User: What is the target, and where does the binder sit?

Advisor: The target is arsenate reductase from Abyssicoccus albus. The binder, a nanobody, sits on a mostly helical patch that mixes hydrophobic side chains with many acidic ones. Every structure here, and every gain, loss or tie in binding, is computed rather than measured.

User: Here is the target: MMLKVYELKSCSTCKKAIKTLDDHDIPYERIDIRENPPTMDVLTHVIGLDDVDLDQMLNKRGNSYKELGLKEKLSDMAMTDVLKLMASDGMLIKRPFVYDGEQASFGFKESEFTNKWLNQ

And the starting nanobody: QVQLQESGGGLVQPGGSLRLSCAASGRIFSTDTFSWFRQAPGKEREFVAVADINFVDIFYADSVQGRFTVSRDDAKNTVYLQMNSLKPEDTAVYYCAIFRNVGGRIYLTYWGQGTQVTVSA

In silico complex, binder last:
Amino acid sequence: MMLKVYELKSCSTCKKAIKTLDDHDIPYERIDIRENPPTMDVLTHVIGLDDVDLDQMLNKRGNSYKELGLKEKLSDMAMTDVLKLMASDGMLIKRPFVYDGEQASFGFKESEFTNKWLNQ
Amino acid sequence: QVQLQESGGGLVQPGGSLRLSCAASGRIFSTDTFSWFRQAPGKEREFVAVADINFVDIFYADSVQGRFTVSRDDAKNTVYLQMNSLKPEDTAVYYCAIFRNVGGRIYLTYWGQGTQVTVSA
Repeated sequence: MMLKVYELKSCSTCKKAIKTLDDHDIPYERIDIRENPPTMDVLTHVIGLDDVDLDQMLNKRGNSYKELGLKEKLSDMAMTDVLKLMASDGMLIKRPFVYDGEQASFGFKESEFTNKWLNQ
Repeated sequence: QVQLQESGGGLVQPGGSLRLSCAASGRIFSTDTFSWFRQAPGKEREFVAVADINFVDIFYADSVQGRFTVSRDDAKNTVYLQMNSLKPEDTAVYYCAIFRNVGGRIYLTYWGQGTQVTVSA
């Protein structure tokens, strides 16, 4: 399956990830995370992966997280409620979100990103 | 602090039905999410269904929508997965799981041991 890169054009971290993929001739599709956030199906699959937790998925520095008061509310929310918010507001998701149908990554740490996506 | 035990797996012909059970022992929290996942040989674990504690808000994977149904028996603290119109593609080890939100920072996931479902002609 081709990589899907959920990102924003203005995101410098996203640009680093895309350059890394380009430099290694890895094919991918760019998806505007605000206009087309990951679906409930995608997010539910991802949260079940062994190497993923909620902290990795959430953009805690963004306005959406702060305005919804999620720092105080998360402890009272079921996972389904959190995933629904993320599917309805892609700005709650840490960028870039990279997904190939089986594995996923959030943000860009060069060694982790290259190990996951370039050593195929 | 919660333990999960699946049962009800087995061999069934295509088009058949099975009902899986997941018995939970230990404390259940109001923010827990009940779920079923499955894993076929050589594949990543994939979700089948997730539900809030009250089974009001239920989400199914597209591949099982309309064929599988989750339900809960509060008296027995048991969750069920009714699987109808089974296909060879449904062959997998089925796991029940509880996702527990701890302080809004960490999810603890409690997995059962799994039960094998085999769908073959």

Numbering runs sequentially along each chain, not by an antibody scheme. Each candidate is compared with the parent sequence, the best design so far.

The first candidate combines Thr31→Arg in CDR1 with Asn101→Tyr in CDR3. Thr31 rests against target Asp76 and Met77, while Asn101 touches target Ser75 and hydrogen-bonds to the backbone of Leu74 and Met77. True or false: this candidate binds less tightly than the parent sequence.

Advisor: True, it is predicted to bind far less tightly. No reliable binding pose emerges. Losing asparagine's hydrogen bonds or crowding the interface could be responsible, but the two substitutions cannot be judged separately.

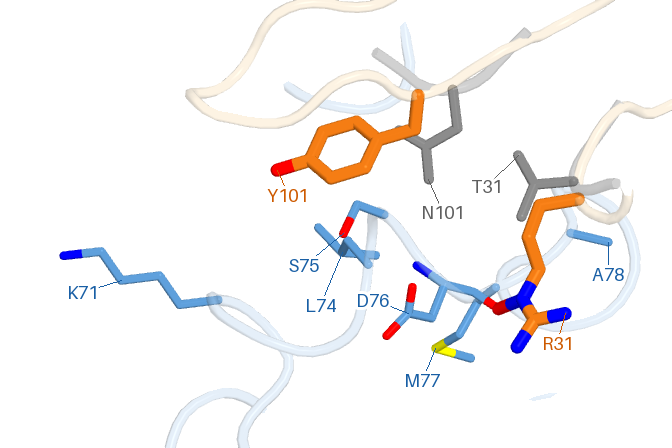
Thr31→Arg and Asn101→Tyr near target Leu74 through Ala78, with old side chains gray, new ones orange and target residues blue. Each close-up shows one of several predicted models, with close polar atoms joined by dashes; the text goes by what most predictions agree on, which may be fewer bonds.

User: Next, Thr31→Asn comes with Phe99→Ile in CDR3, where the ring contacts target Ile47 and Met79. Does this candidate show enhanced affinity?

Advisor: No, predicted affinity is comparable, so the parent sequence stays. Asn31 hydrogen-bonds to the target backbone at Ser75 and Asp76, while Ile99 keeps target Met79 but loses Ile47. Binder Arg105 gains a salt bridge to target Asp55, and binder Arg45 loses one to target Asp50. These changes may cancel.

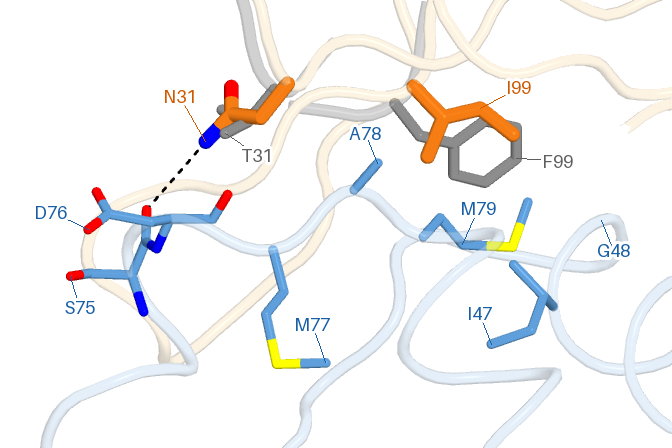
Thr31→Asn and Phe99→Ile with target Ile47, Ser75, Asp76 and Met79.

User: Phe59 in CDR2 lies against target Met40 and Asp41. Would Phe59→Ala hurt how this binder sticks?

Advisor: Yes, it's predicted to hurt badly. The binder cannot be placed with confidence, which suggests that a methyl group cannot replace the ring's broad packing surface.

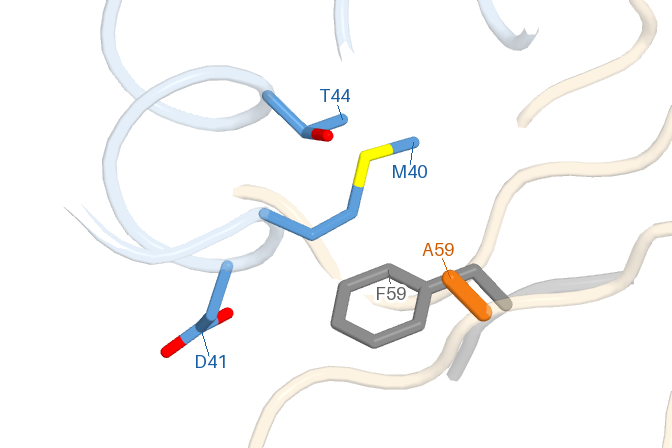
Phe59→Ala beside target Met40, Asp41 and Thr44.

User: Asp52 in CDR2 only grazes target Thr80. Is the binder improved by Asp52→Leu?

Advisor: It appears not; predicted binding worsens sharply, leaving no dependable pose. So faint a contact doesn't explain the loss, though aspartate might support the loop's shape or suit the nearby hydroxyl.

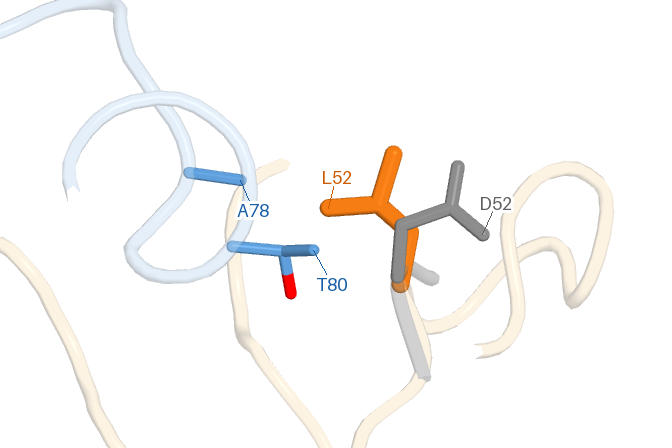
Asp52→Leu near target Ala78 and Thr80.

User: Thr33 in CDR1 touches target Met79 and hydrogen-bonds to its backbone. What happens to binding with Thr33→Ile?

Advisor: It likely drops steeply, and the pose becomes uncertain. Isoleucine is larger and has no hydroxyl, so it may fit poorly this close to the target backbone.

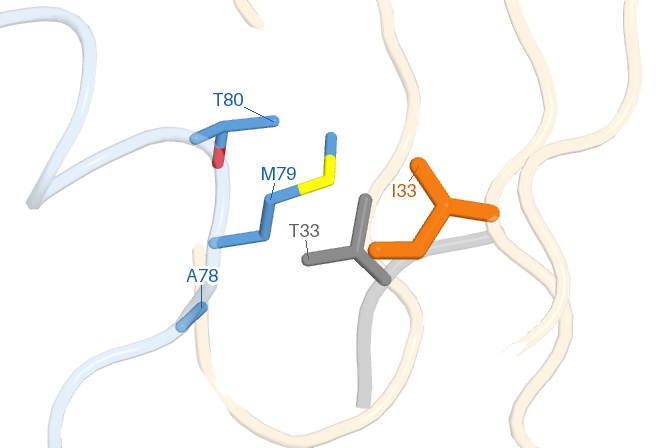
Thr33→Ile beside target Ala78, Met79 and Thr80.

User: Val50 in CDR2 nestles against target Thr44 and Thr80. True or false: the Val50→Glu candidate binds less tightly than the parent sequence.

Advisor: True, and by a wide predicted margin. There is no convincing pose, probably because a longer, charged side chain is costly to bury between those threonines.

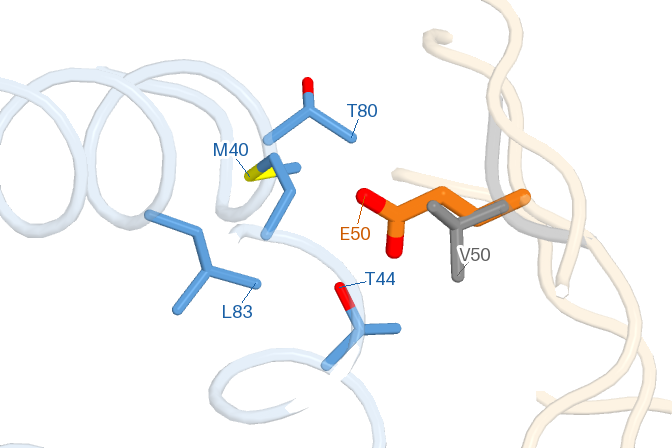
Val50→Glu laid onto the parent sequence's pose, with target Met40, Thr44, Thr80 and Leu83.

User: Back to binder Phe99, against target Ile47 and Met79. Does Phe99→Trp enhance affinity?

Advisor: No, computed affinity is comparable. Tryptophan meets the same two residues, while binder Thr33 loses its packing against target Met79. The bigger ring seems to fit without adding anything.

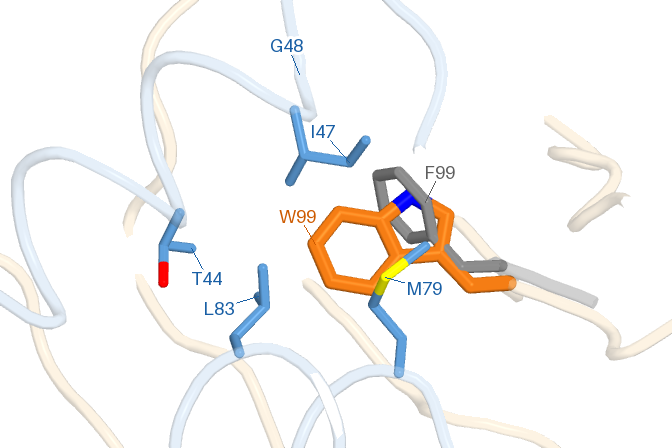
Phe99→Trp among target Ile47, Gly48 and Met79.

User: Gly103 in CDR3 just brushes target Ser75. Would Gly103→Ala hurt binding?

Advisor: No, likely no real effect. Alanine makes the same glancing contact, so a methyl group at this edge seems to matter little.

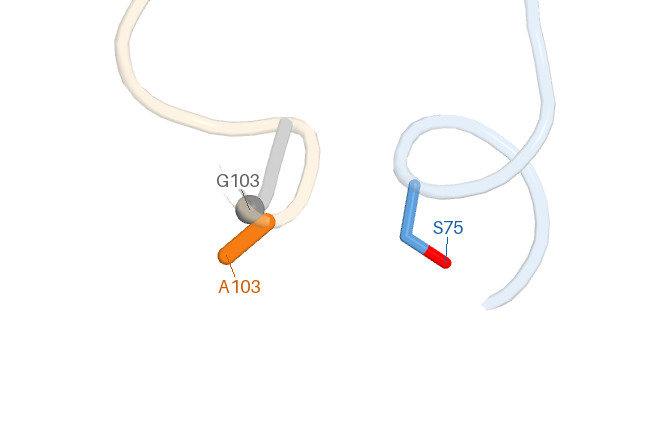
Gly103→Ala near target Ser75.

User: Is the binder improved by Val50→Thr, at the position touching target Thr44 and Thr80?

Advisor: It appears not; predicted binding hardly changes. Thr50 keeps target Thr80 but loses Thr44. Its valine-like shape and lack of charge may make it easier to accommodate than glutamate.

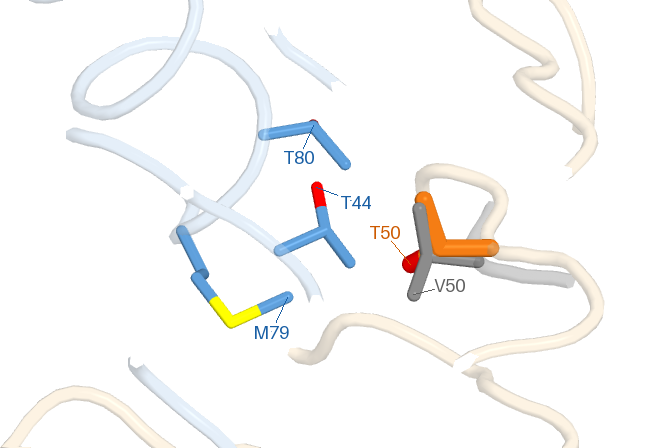
Val50→Thr with target Thr44, Met79 and Thr80.

User: Now Thr33→Phe, beside target Met79, is paired with Tyr107→Met in CDR3, where tyrosine leans on target Leu54 and Met79. What happens to binding?

Advisor: It likely falls a long way, so the starting design remains the parent sequence. No trustworthy pose is found. The isoleucine result makes bulk at binder position 33 a suspect, but Met107 could also contribute.

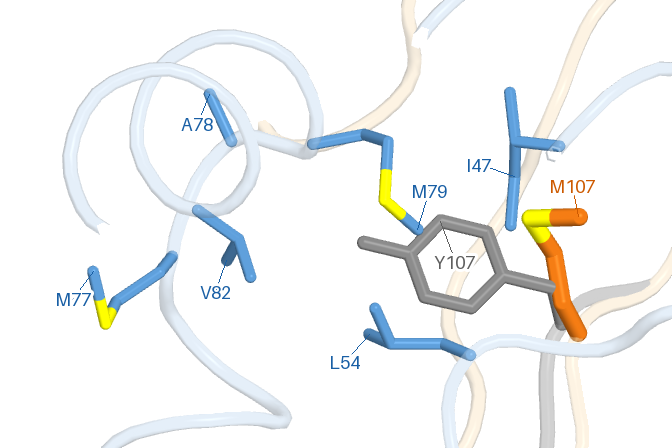
Tyr107→Met near target Leu54, Met77, Met79 and Val82.

User: Asp57 in CDR2 forms a salt bridge with target Lys84 and sits near target Asp81. True or false: the Asp57→Tyr candidate binds less tightly.

Advisor: False; it is predicted to bind more tightly and becomes the parent sequence. Tyr57 lies against target Met40, Thr80 and Lys84. The added packing and relief from repulsion with Asp81 plausibly outweigh the lost salt bridge.

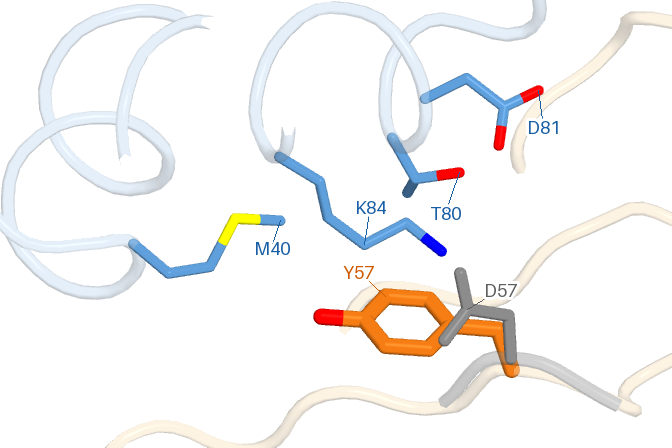
Asp57→Tyr among target Met40, Thr80, Asp81 and Lys84.

User: With Tyr57 in place, binder Val50 still touches target Thr44 and Thr80. Does Val50→Thr enhance affinity here?

Advisor: No, predicted affinity is diminished, so valine stays. Contact with target Thr44 is lost again, and now binder Phe47 also parts from target Asp41. That extra loss may explain why a previously neutral substitution costs something in this background.

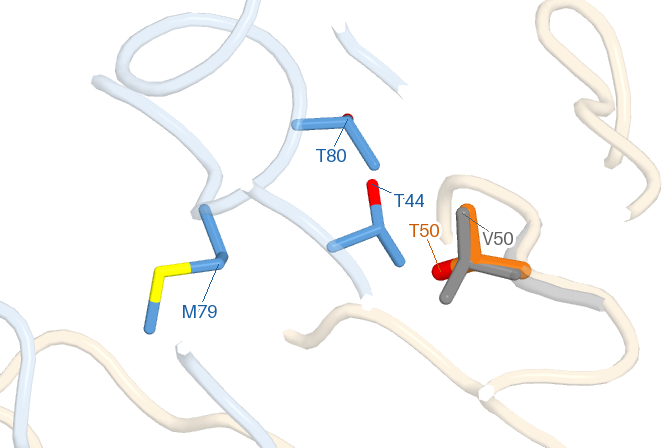
Val50→Thr shown against target Thr44, Met79 and Thr80.

User: Binder Tyr107 now contacts target Leu54, Ala78 and Met79 and hydrogen-bonds to the backbone of Met77. Would Tyr107→Arg hurt binding?

Advisor: No, it's actually predicted to help, and it joins Tyr57 in the parent sequence. Arg107 trades those contacts for packing and a salt bridge with target Asp53, which also pairs with binder Arg105. Binder Val50 shifts from target Thr80 to Met79, binder Arg45 gains a hydrogen bond to target Gly48, and binder Thr33 loses its own to Met79. Matching an acidic loop with positive charge is the likely benefit.

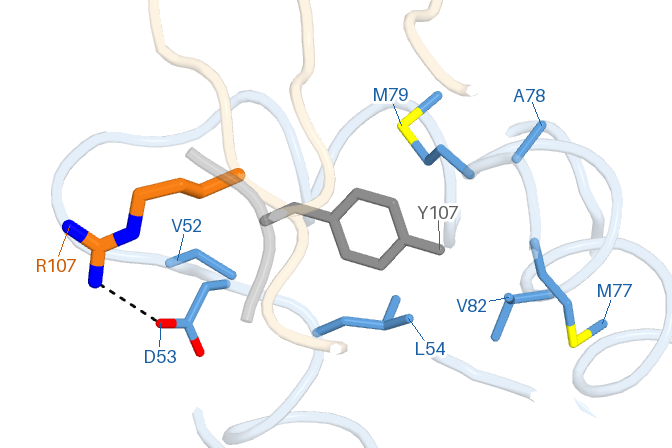
Tyr107→Arg near target Asp53, Leu54 and Met79.

User: Binder Thr31 still rests on target Asp76 and Met77. Is the binder improved by Thr31→Ile?

Advisor: It appears not; modelled binding is about the same, and threonine stays. Isoleucine touches the same pair, suggesting that the hydroxyl is dispensable here.

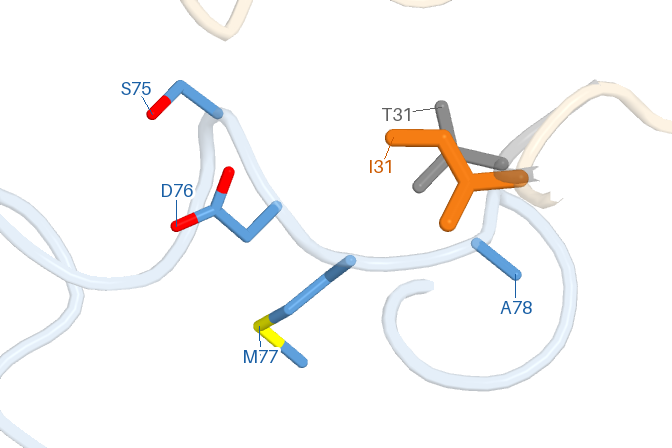
Thr31→Ile beside target Asp76 and Met77.

User: Phe29→Ser in CDR1 comes with Phe99→Tyr. Phe29 has no lasting target contact, while Phe99 now meets target Ile47, Gly48 and Met79. What happens to binding?

Advisor: It likely goes up, and both substitutions are kept. Tyr99 has the same three partners, Ser29 makes no persistent contact, and binder Phe37 loses touch with target Gly48. These contacts don't explain the gain, and neither substitution can take the credit alone.

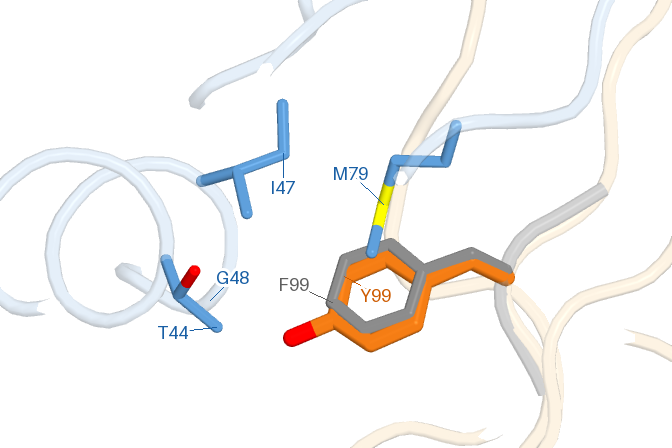
Phe99→Tyr among target Thr44, Ile47, Gly48 and Met79.

User: Which design is best overall?

Advisor: The one carrying Phe29→Ser, Asp57→Tyr, Phe99→Tyr and Tyr107→Arg. It has a confidently modelled interface and is predicted to bind far better than the start.

Its sequence is: QVQLQESGGGLVQPGGSLRLSCAASGRISSTDTFSWFRQAPGKEREFVAVADINFVYIFYADSVQGRFTVSRDDAKNTVYLQMNSLKPEDTAVYYCAIYRNVGGRIRLTYWGQGTQVTVSA

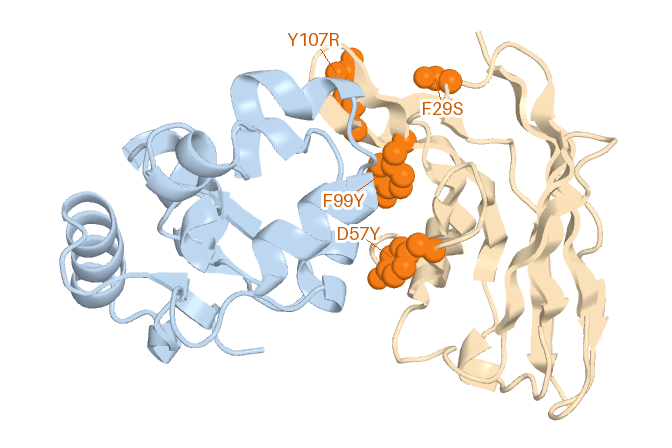
The whole final complex, with the target pale blue, the binder pale orange and side chains that differ from the start as orange spheres.

User: What does this target want from a binder?

Advisor: The predictions favor aromatic packing on the helices: binder Phe59 on target Met40 and Asp41, binder Tyr57 on target Thr80 and Lys84, and framework Phe47 on target Asp41, Thr44 and His45. Binder position 99 covers target Met79 and seems to accept several large hydrophobic side chains, with tyrosine favored in combination with Ser29.

They also favor positive charge facing the acidic loop, with binder Arg105 and Arg107 at target Asp53 and binder Arg45 at target Asp50. Compact residues appear worth keeping: binder Thr33 and Val50 against target Met79, binder Asp52, which ends up hydrogen-bonded to target Thr80, and binder Asn101 along the target backbone.

Modest substitutions at binder positions 31 and 103 offer little. The predictions argue against bulk at 33, charge or added polarity at 50, leucine at 52, an acid at 57 and removing the ring at 59.